# Fitting an antibody to an acidic helix and a hydrophobic patch

Burying a hydrophobic surface is usually favorable, but burying a charge is costly unless something replaces its water. This site, on the intein N-terminal splicing region from Cytophagales, presented both: an aspartate-rich helix beside methionines, leucines and lysines.

Target sequence: MIRYIFSALLLLLASSTYAQNIQELEKRNGFKDIELGSMADSVKGSKVKKEFKEKDLYPAKLYTVEHPDYEKIGEVRVKEIELKSYKDLIYEIKVLTDKDPRLMKALESLFGKADYDMKNQLYFWKSDRIILKFKATGKNFLELEYSSPVVRNMMKDDKEQKVDDIANDL

Starting antibody Fv: VH: QVQLVQSGAEVKKPGASVKVSCKASGYSFLNHFMHWVRQAPGQGLEWMGRIIVLNGHTKYAPRLQDRVTMTRDTSTSTVYMELSSLRSEDTAVYYCARERGTTLDYWGQGTTVTVSS VL: DVVMTQSPLSLPVTLGQPASISCKSSQSLQFSEDKTLLNWFQQRPGQSPRRLIYWADKRDSGVPDRFSGSGSGTDFTLKISRVEAEDVGVYYCMQSIQLPWTFGQGTRLEIK

Structure prediction before any mutation:
């Protein structure tokens, strides 16, 4: 009884103390005023770069974004912003920045300590509504990637229409 | 077991407004767009507009754009269509229909709206 | 807007005989090599529309295999290999390549 109470209390305290601030990540839902699940064409400075098939299956569009409001994160220079949309909804925001150790410190101050994926050598924060990944890329850059499980599930569900048709014909 | 259950029939006078509801069940409500289509007596189908359930963004048929409003309540899995300044020509059956894969796969049972003086 | 034109508008058919309905669009409905955004709906008397065919030639679940869709670009056909009494109703094509989505005028299928 007492050991279970202490263990449960320690898990709650650890979860409360060191838990990611996922609520803050979900509240922000993206990079600056660029939000996942919003219309890619409505983002200031966005331009279609190409149309493609995500995973060779899902029609999608790639955008570049150039606007003075997105040139820096505090003192950290932003080199590039790309968006991916499905049915016009943003499902991925990629932000490439100069290498600066203060960026991870800022992310952790907002969202709590990141988890680490050893296989892919990246840091991440994850919920059912948003995944933020942070990694070094190339020699001198850092990459933030925001992705929407909600819009990605929409992509999968639209594909599964053919599977449902096959199952119903069996 | 996808179901779209619409609100009941309405009788309205010219100049009034009507708000039709469409309650969705049996699927992930946020994953799909919802469309509204109407059919006047003895006539064909007319597309009225579409709402992106995830973010509330709408597009309306140009003929109706100044009179139609579509909204949703994600907590009740319900989409609404409101048509204002009703005319006798708005007498029709109003359908909600779910978009999946850029087509309409399931339709509500329809809501008859009668506009008469 | 994309104009959808159906023919014939009235189609009397003898039970057990084939039926064919044409739908033409004012512009191409080809979205990709695998996807042509033309749809067919059936509306039985007093009922809501029901999807029969999506993406030009994909039969919806629960739709009898006597229904088939074909065509590409701007010219499309719905065929019923053997008309049954339950097939009475109005058939609509619809394009879903651009908003506003638009329907053909409808083809009323009746048993002679």
């Amino acid at each position: 009884m007492i050991r279970y109470i202490f263990s449960a209390l320690l898990l709650l305290l650890a979860s409360s103390t060191y838990a990611q601030n996922i609520q803050e990540l979900e509240k922000r839902n993206g990079f600056k005023d660029i939000e996942l699940g919003s219309m890619a064409d409505s983002v200031k400075g966005s331009k279609v770069k190409k149309e493609f098939k995500e995973k060779d299956l899902y029609p999608a569009k790639l955008y570049t974004v150039e606007h003075p409001d997105y040139e820096k994160i505090g003192e950290v220079r932003v080199k590039e912003i790309e968006l991916k949309s499905y049915k016009d909804l943003i499902y991925e925001i990629k932000v490439l920045t100069d290498k600066d150790p203060r960026l991870m410190k800022a992310l952790e101050s907002l969202f709590g300590k990141a988890d680490y994926d050893m296989k892919n050598q990246l840091y991440f924060w994850k919920s059912d509504r948003i995944i933020l990944k942070f990694k070094a890329t190339g020699k001198n850059f850092l990459e933030l990637e925001y992705s929407s499980p909600v819009v990605r599930n929409m992509m999968k569900d639209d594909k599964e229409q053919k599977v449902d048709d096959i199952a119903n014909d069996l | 077991q996808v179901q779209l259950v619409q609100s009941g029939a309405e009788v309205k006078k010219p100049g009034a407004s009507v708000k039709v509801s469409c309650k969705a069940s049996g699927y992930s409500f946020l994953n799909h767009f919802m469309h509204w289509v109407r059919q006047a007596p003895g006539q064909g189908l007319e597309w009225m507009g579409r709402i992106i359930v995830l973010n509330g963004h709408t597009k309306y048929a140009p003929r109706l754009q100044d009179r139609v409003t579509m909204t949703r309540d994600t907590s009740t899995s319900t989409v609404y269509m409101e048509l204002s300044s009703l005319r006798s020509e708005d007498t029709a059956v109003y359908y909600c229909a779910r978009e999946r894969g850029t087509t309409l796969d399931y339709w509500g049972q329809g809501t008859t709206v009668t506009v008469s003086s | 807007d994309v104009v959808m034109t159906q023919s014939p508008l009235s189609l009397p058919v003898t039970l057990g005989q084939p039926a064919s309905i044409s739908c033409k669009s004012s512009q191409s409905l080809q979205f990709s090599e695998d996807k042509t955004l033309l749809n067919w709906f059936q509306q039985r008397p007093g009922q809501s529309p029901r999807r029969l065919i999506y993406w030009a030639d994909k039969r919806d679940s629960g739709v009898p295999d006597r229904f088939s869709g074909s065509g590409s670009g701007t010219d499309f056909t719905l065929k019923i290999s053997r008309v049954e009494a339950e097939d009475v109703g109005v058939y609509y094509c619809m394009q879903s390549i651009q908003l506003p989505w638009t329907f053909g005028q409808g083809t009323r299928l009746e048993i002679k």

All structures and outcomes below were computed, not measured in a lab. Each trial compared a variant with the parent, the best design up to then. Antibody residues are marked heavy or light, and unmarked residues are the target's. Numbering is sequential along each chain.

## Trial 1

Heavy Leu54Gln/Gly101Asn/Asp105Leu replaced a leucine against Val150, a glycine whose backbone hydrogen-bonded to Asp158, and an aspartate grazing Gln161. The predicted verdict was a loss. No reliable pose emerged, leaving the cause unclear.

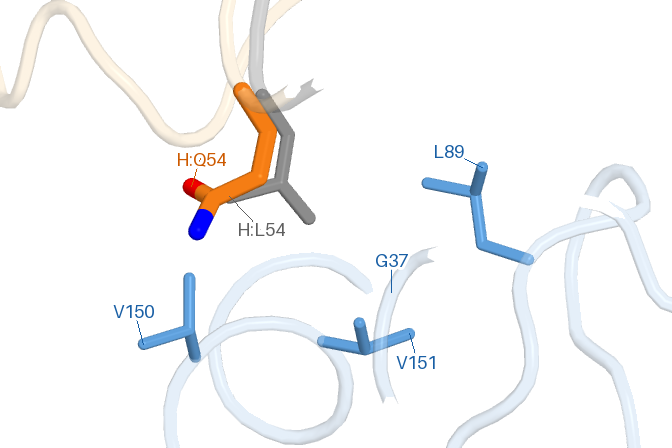
Heavy Leu54Gln on the parent's pose near Leu89 and Val150, with the old side chain gray, the new one orange and target residues blue. These views use one predicted model apiece and draw its polar contacts as dashes; the text follows the consensus of the predictions, so the two can differ.

## Trial 2

Heavy Asn31Ile/Thr102His changed an asparagine skimming Val150, Asn153 and Met154, and a threonine skimming Lys87. The computed binding call was a large gain, making this the parent. The isoleucine settled against Met154 and Asp157, and the histidine against Lys87. Closer packing probably helped, though the credit could not be divided.

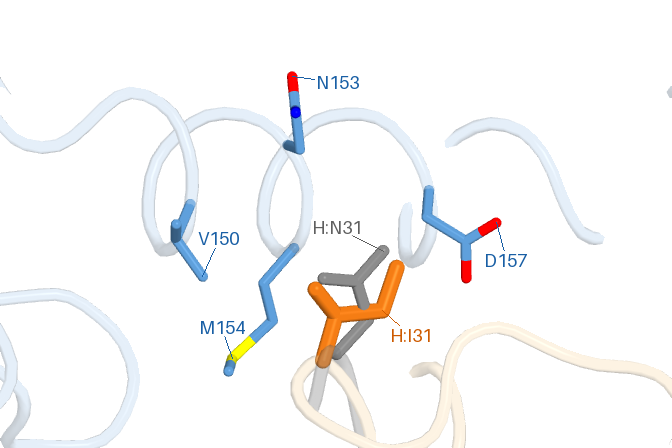
Heavy Asn31Ile beside Met154 and Asp157.

## Trial 3

Heavy Ile31Ser/Phe33Gln/His102Val replaced both new residues, along with a phenylalanine lying against Lys87, Leu89 and Met154. For predicted binding, this was strongly detrimental. The antibody could not be placed reliably, plausibly because so much nonpolar surface had gone.

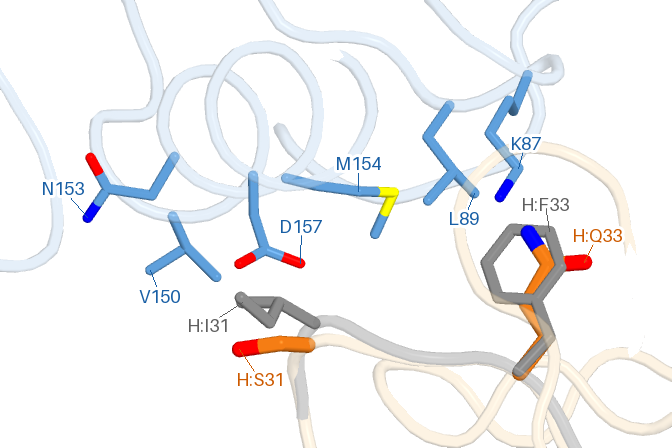
Heavy Ile31Ser/Phe33Gln on the parent's pose near Lys87, Leu89 and Met154.

## Trial 4

Heavy Asn55Gln/Gly101His came with light Arg59Tyr. The asparagine had hydrogen-bonded to Gly37's backbone and the glycine to Asp158, while the arginine brushed Asp165. Modelled engagement fell far below the parent's. The pose was uncertain, but larger side chains may have disrupted those bonds.

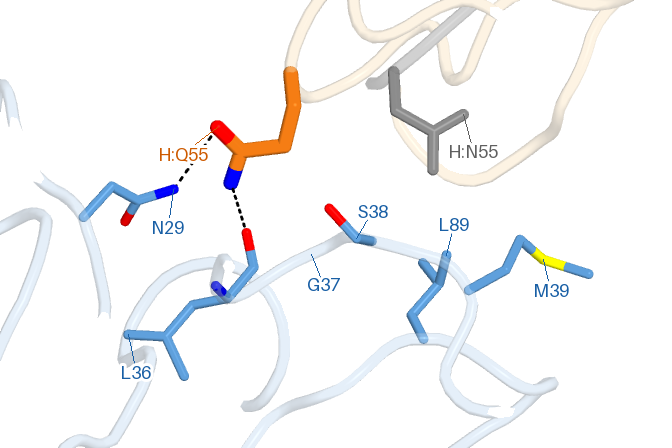
Heavy Asn55Gln near Gly37, Ser38 and Met39.

## Trial 5

Heavy His102Ala and light Lys35Gly trimmed the histidine against Lys87 and a lysine with no lasting contact. The prediction was a gain, and both swaps were kept.

Both new residues grazed Leu57, and the alanine also grazed Tyr58. Light Phe31 now lay against that pair, and light Asp34 formed a salt bridge with Lys162. Several polar links disappeared, including heavy Glu99's bridge to Lys87, so the benefit may have come from a resettled light-chain loop.

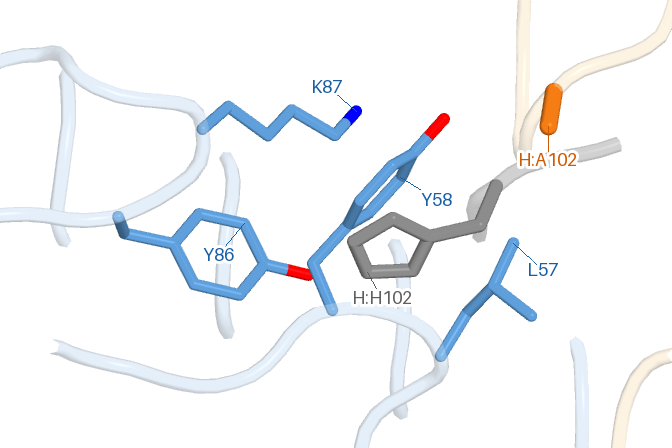
Heavy His102Ala near Leu57, Tyr58 and Lys87.

## Trial 6

Light Phe31Lys/Lys58Asn/Asp60Ser changed the ring against Leu57 and Tyr58, a lysine brushing Asp165, and an aspartate without a steady partner. The computed call was a gain, giving a new parent.

Light Lys31 made no lasting contact, while the asparagine skimmed Lys162 and the serine Asp165. Heavy Glu99 regained Lys87 and heavy His32 hydrogen-bonded to Asp157, although light Asp34 lost Lys162. Less negative charge near the acidic helix may have helped.

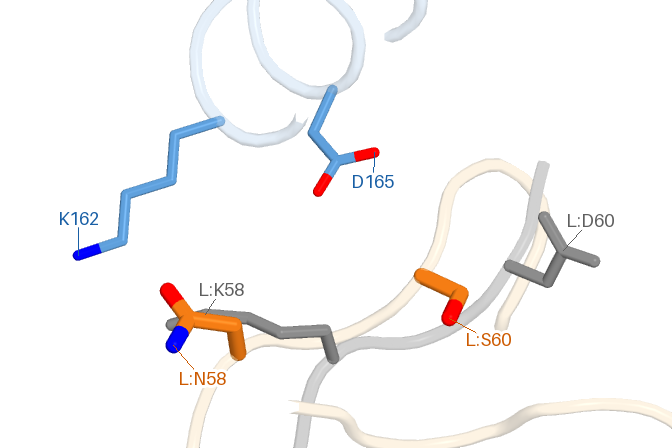
Light Lys58Asn/Asp60Ser beside Lys162 and Asp165.

## Trial 7

Heavy Asn55Ser and light Glu33Ala/Ser61Lys altered, respectively, the hydrogen-bond partner of Gly37, the salt-bridge partner of Lys53, and a serine bonded to Asp165 and Asn168. The set was predicted to be very detrimental. Those bonds vanished, though the lysine still rested on Asn168, and heavy Ile52 left Met39. Losing polar anchors on both chains was the likely cost.

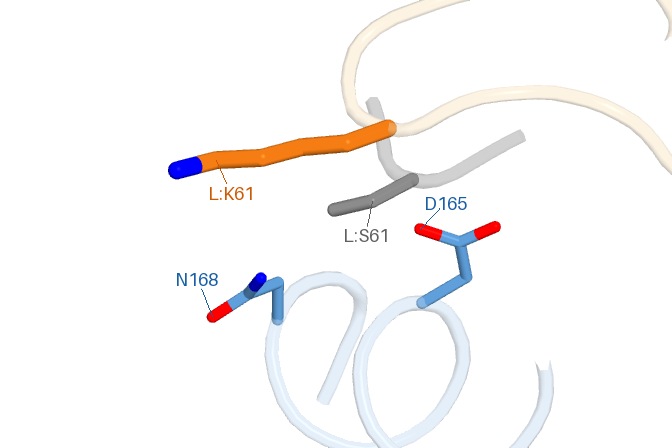
Light Ser61Lys beside Asp165 and Asn168.

## Trial 8

Heavy Ile31Asp/Asn55Ser replaced the isoleucine nestled among Val150, Asn153, Met154 and Asp157, and again the asparagine holding Gly37. Expected engagement dropped sharply. Both replacements made only glancing contacts, and heavy Ile52 again left Met39. Serine was probably too short for the bond, and Asp157 may have repelled the aspartate.

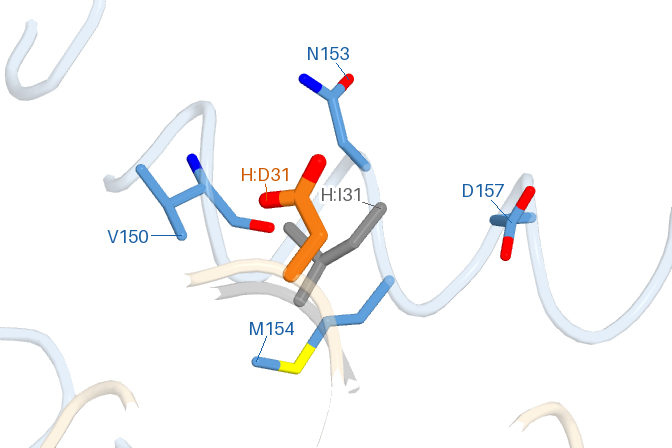
Heavy Ile31Asp near Met154 and Asp157.

## Trial 9

Heavy Ile31Asn and light Lys31Arg changed that same isoleucine and an unengaged lysine. The modelled verdict was a loss. The asparagine only skimmed the helix, the arginine brushed Pro59, and light Ser61 lost its bond to Asn168. Looser helix packing seemed the simplest explanation.

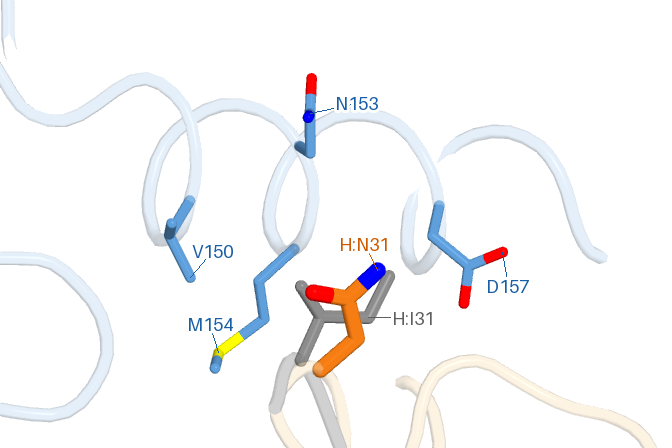
Heavy Ile31Asn near Val150, Asn153 and Met154.

## Trial 10

Heavy Thr103Leu and light Ser61His replaced a threonine grazing Gln161 and the serine bonded to Asp165 and Asn168. The computed binding call was essentially no change, so the parent stayed. The leucine remained peripheral. The histidine kept the backbone bond to Asp165 and lay against both residues, perhaps offsetting the lost Asn168 bond.

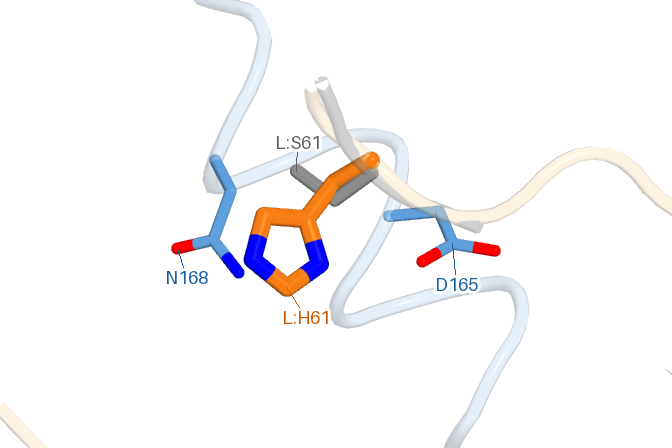
Light Ser61His beside Asp165 and Asn168.

## Trial 11

Heavy Ile31Met/Arg100Lys exchanged the helix-facing isoleucine and an arginine that salt-bridged Asp157 and Asp164 while contacting Gln161. For predicted binding, the pair was severely detrimental. No dependable pose resulted. Lysine keeps the charge but lacks arginine's broad, flat hydrogen-bonding group, which may have mattered, as may methionine's flexibility.

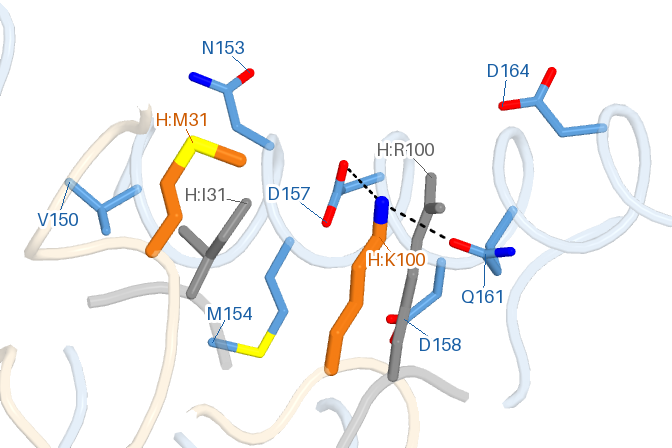
Heavy Ile31Met/Arg100Lys near Met154, Asp157, Gln161 and Asp164.

## Trial 12

Heavy Ile31Ser and light Glu33Lys swapped the isoleucine on the helix and the glutamate paired with Lys53. Modelled engagement was reduced. The serine scarcely reached the helix and the lysine found no partner, suggesting costs from both lost packing and reversed charge.

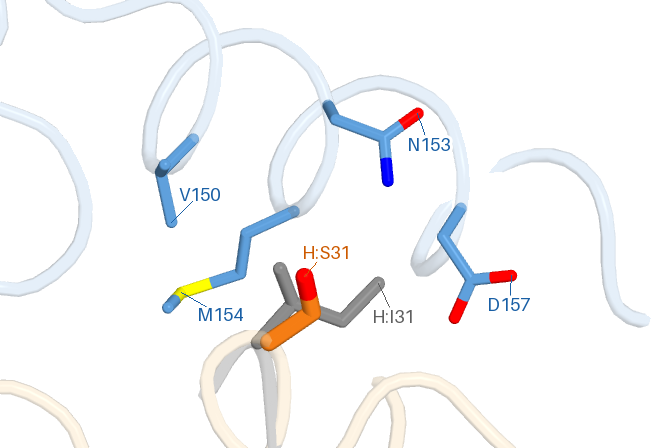
Heavy Ile31Ser near Val150, Asn153 and Met154.

## Trial 13

Heavy Ala102His and light Gln30Val/Lys31Phe changed residues that all lacked lasting target contacts. The predicted verdict was a gain, and this became the parent. The histidine returned to Lys87 and the phenylalanine met Pro59, while the valine stayed unengaged. Light Ser32 also reached Pro59, and light Asp34 reached Tyr58. The restored rings plausibly broadened the packing.

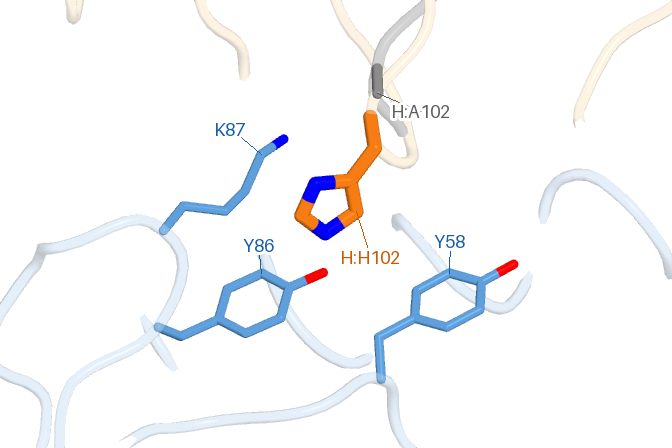
Heavy Ala102His near Tyr58, Tyr86 and Lys87.

## Trial 14

Heavy His102Thr and light Leu37Arg replaced the histidine on Lys87 and a leucine with no steady contact. The computed call was a loss. The threonine merely grazed Lys87, the arginine found no partner, and light Asp34 lost Lys53 and Tyr58. Either swap could have loosened the fit.

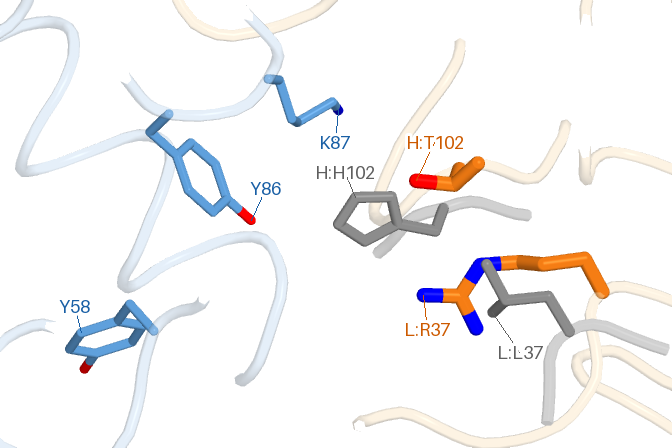
Heavy His102Thr and light Leu37Arg with Tyr58, Tyr86 and Lys87.

## Trial 15

Heavy Phe33His/Gly101Ala/Thr103Arg altered the ring spanning Lys87, Leu89 and Met154, the glycine bonded to Asp158, and the threonine near Gln161. The set was predicted to be detrimental. The alanine kept the backbone bond and the arginine hydrogen-bonded to Gln161, but the histidine held only Met154. Lost packing, here and on the light chain, probably outweighed the additions.

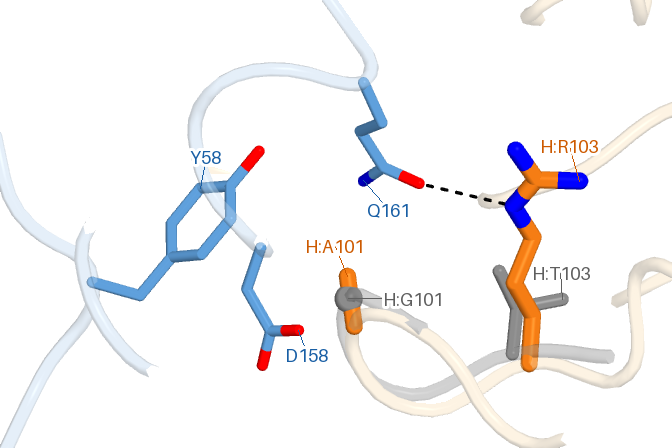
Heavy Gly101Ala/Thr103Arg near Tyr58, Asp158 and Gln161.

## Trial 16

Heavy Leu54Ile/His102Asp changed the residues resting on Val150 and Lys87. Modelled engagement was greatly reduced. The isoleucine kept Val150, whereas the aspartate hardly met Lys87 and formed no salt bridge. Light Asp34 also lost Tyr58 and Lys159. An opposite charge was apparently no substitute for the ring.

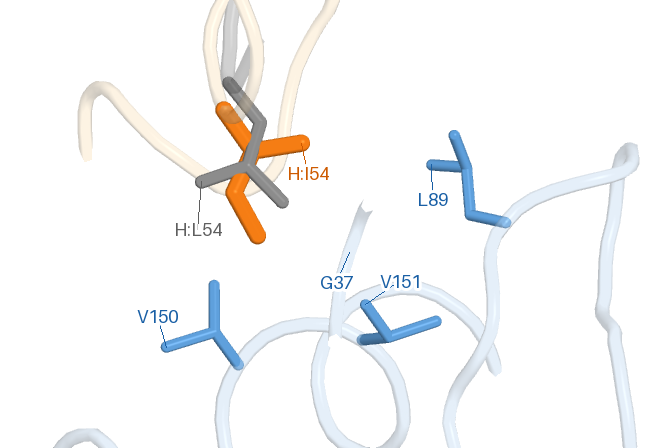
Heavy Leu54Ile near Leu89 and Val150.

## Trial 17

Heavy Ile31Leu/Leu54Thr/Gly101Met replaced the isoleucine on Met154 and Asp157, the leucine on Val150, and the glycine bonded to Asp158. The predicted verdict was a large loss.

The new leucine still covered the helix, the threonine shifted to Leu89, and the methionine lay against Tyr58, Asp158 and Gln161 without the backbone bond. Heavy Glu99 and heavy His102 both lost Lys87, suggesting that added bulk displaced their loop.

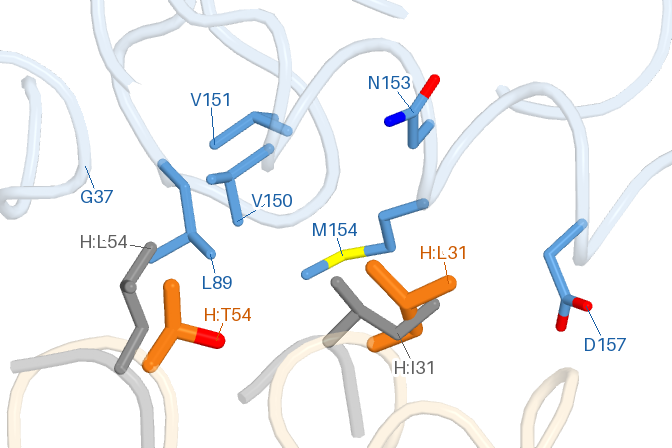
Heavy Ile31Leu/Leu54Thr near Leu89, Val150 and Met154.

## What the predictions favor

The best design came from trial 13 and ranked far above the start, with a confidently predicted interface. It carried heavy Asn31Ile/Thr102His and light Gln30Val/Lys35Gly/Lys58Asn/Asp60Ser.

Final sequence: VH: QVQLVQSGAEVKKPGASVKVSCKASGYSFLIHFMHWVRQAPGQGLEWMGRIIVLNGHTKYAPRLQDRVTMTRDTSTSTVYMELSSLRSEDTAVYYCARERGHTLDYWGQGTTVTVSS VL: DVVMTQSPLSLPVTLGQPASISCKSSQSLVFSEDGTLLNWFQQRPGQSPRRLIYWADNRSSGVPDRFSGSGSGTDFTLKISRVEAEDVGVYYCMQSIQLPWTFGQGTRLEIK

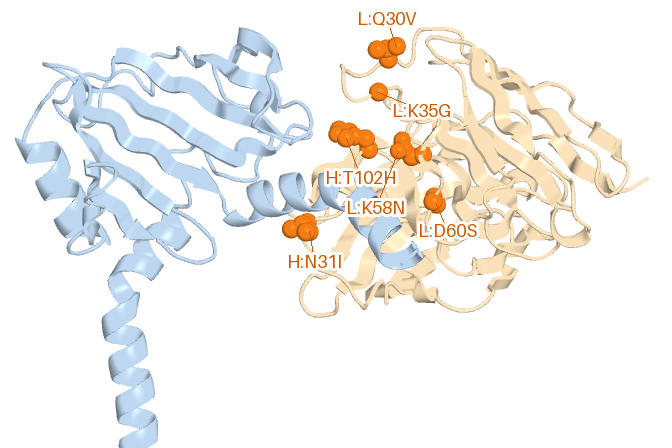
The final complex, with the target pale blue, the antibody pale orange and side chains differing from the start as orange spheres.

Because swaps always came in groups, preferences at single positions remained inferences. Over the hydrophobic patch of Met39, Leu89, Val150 and Met154, the predictions favored nonpolar side chains: heavy Ile31, Phe33, Ile52 and Leu54. Beside them, heavy Asn55 supplied an amide for Gly37's backbone.

Along the acidic helix, they favored heavy Arg100 bridging Asp157 and Asp164, and heavy Gly101 bonding to Asp158. Lys87 suited heavy Glu99's charge and heavy His102's ring, although alanine replaced that ring in one improved design. On the light chain, Phe31 and Trp55 covered the target's Pro59 and Tyr58, light Asp34 paired with Lys53 and Lys159, and light Tyr54 and Ser61 held the target's Asp165.

The predictions argued against polar replacements at heavy 31 and 33, changes to heavy Asn55 or heavy Arg100, added bulk at heavy 101, and an acid at heavy 102.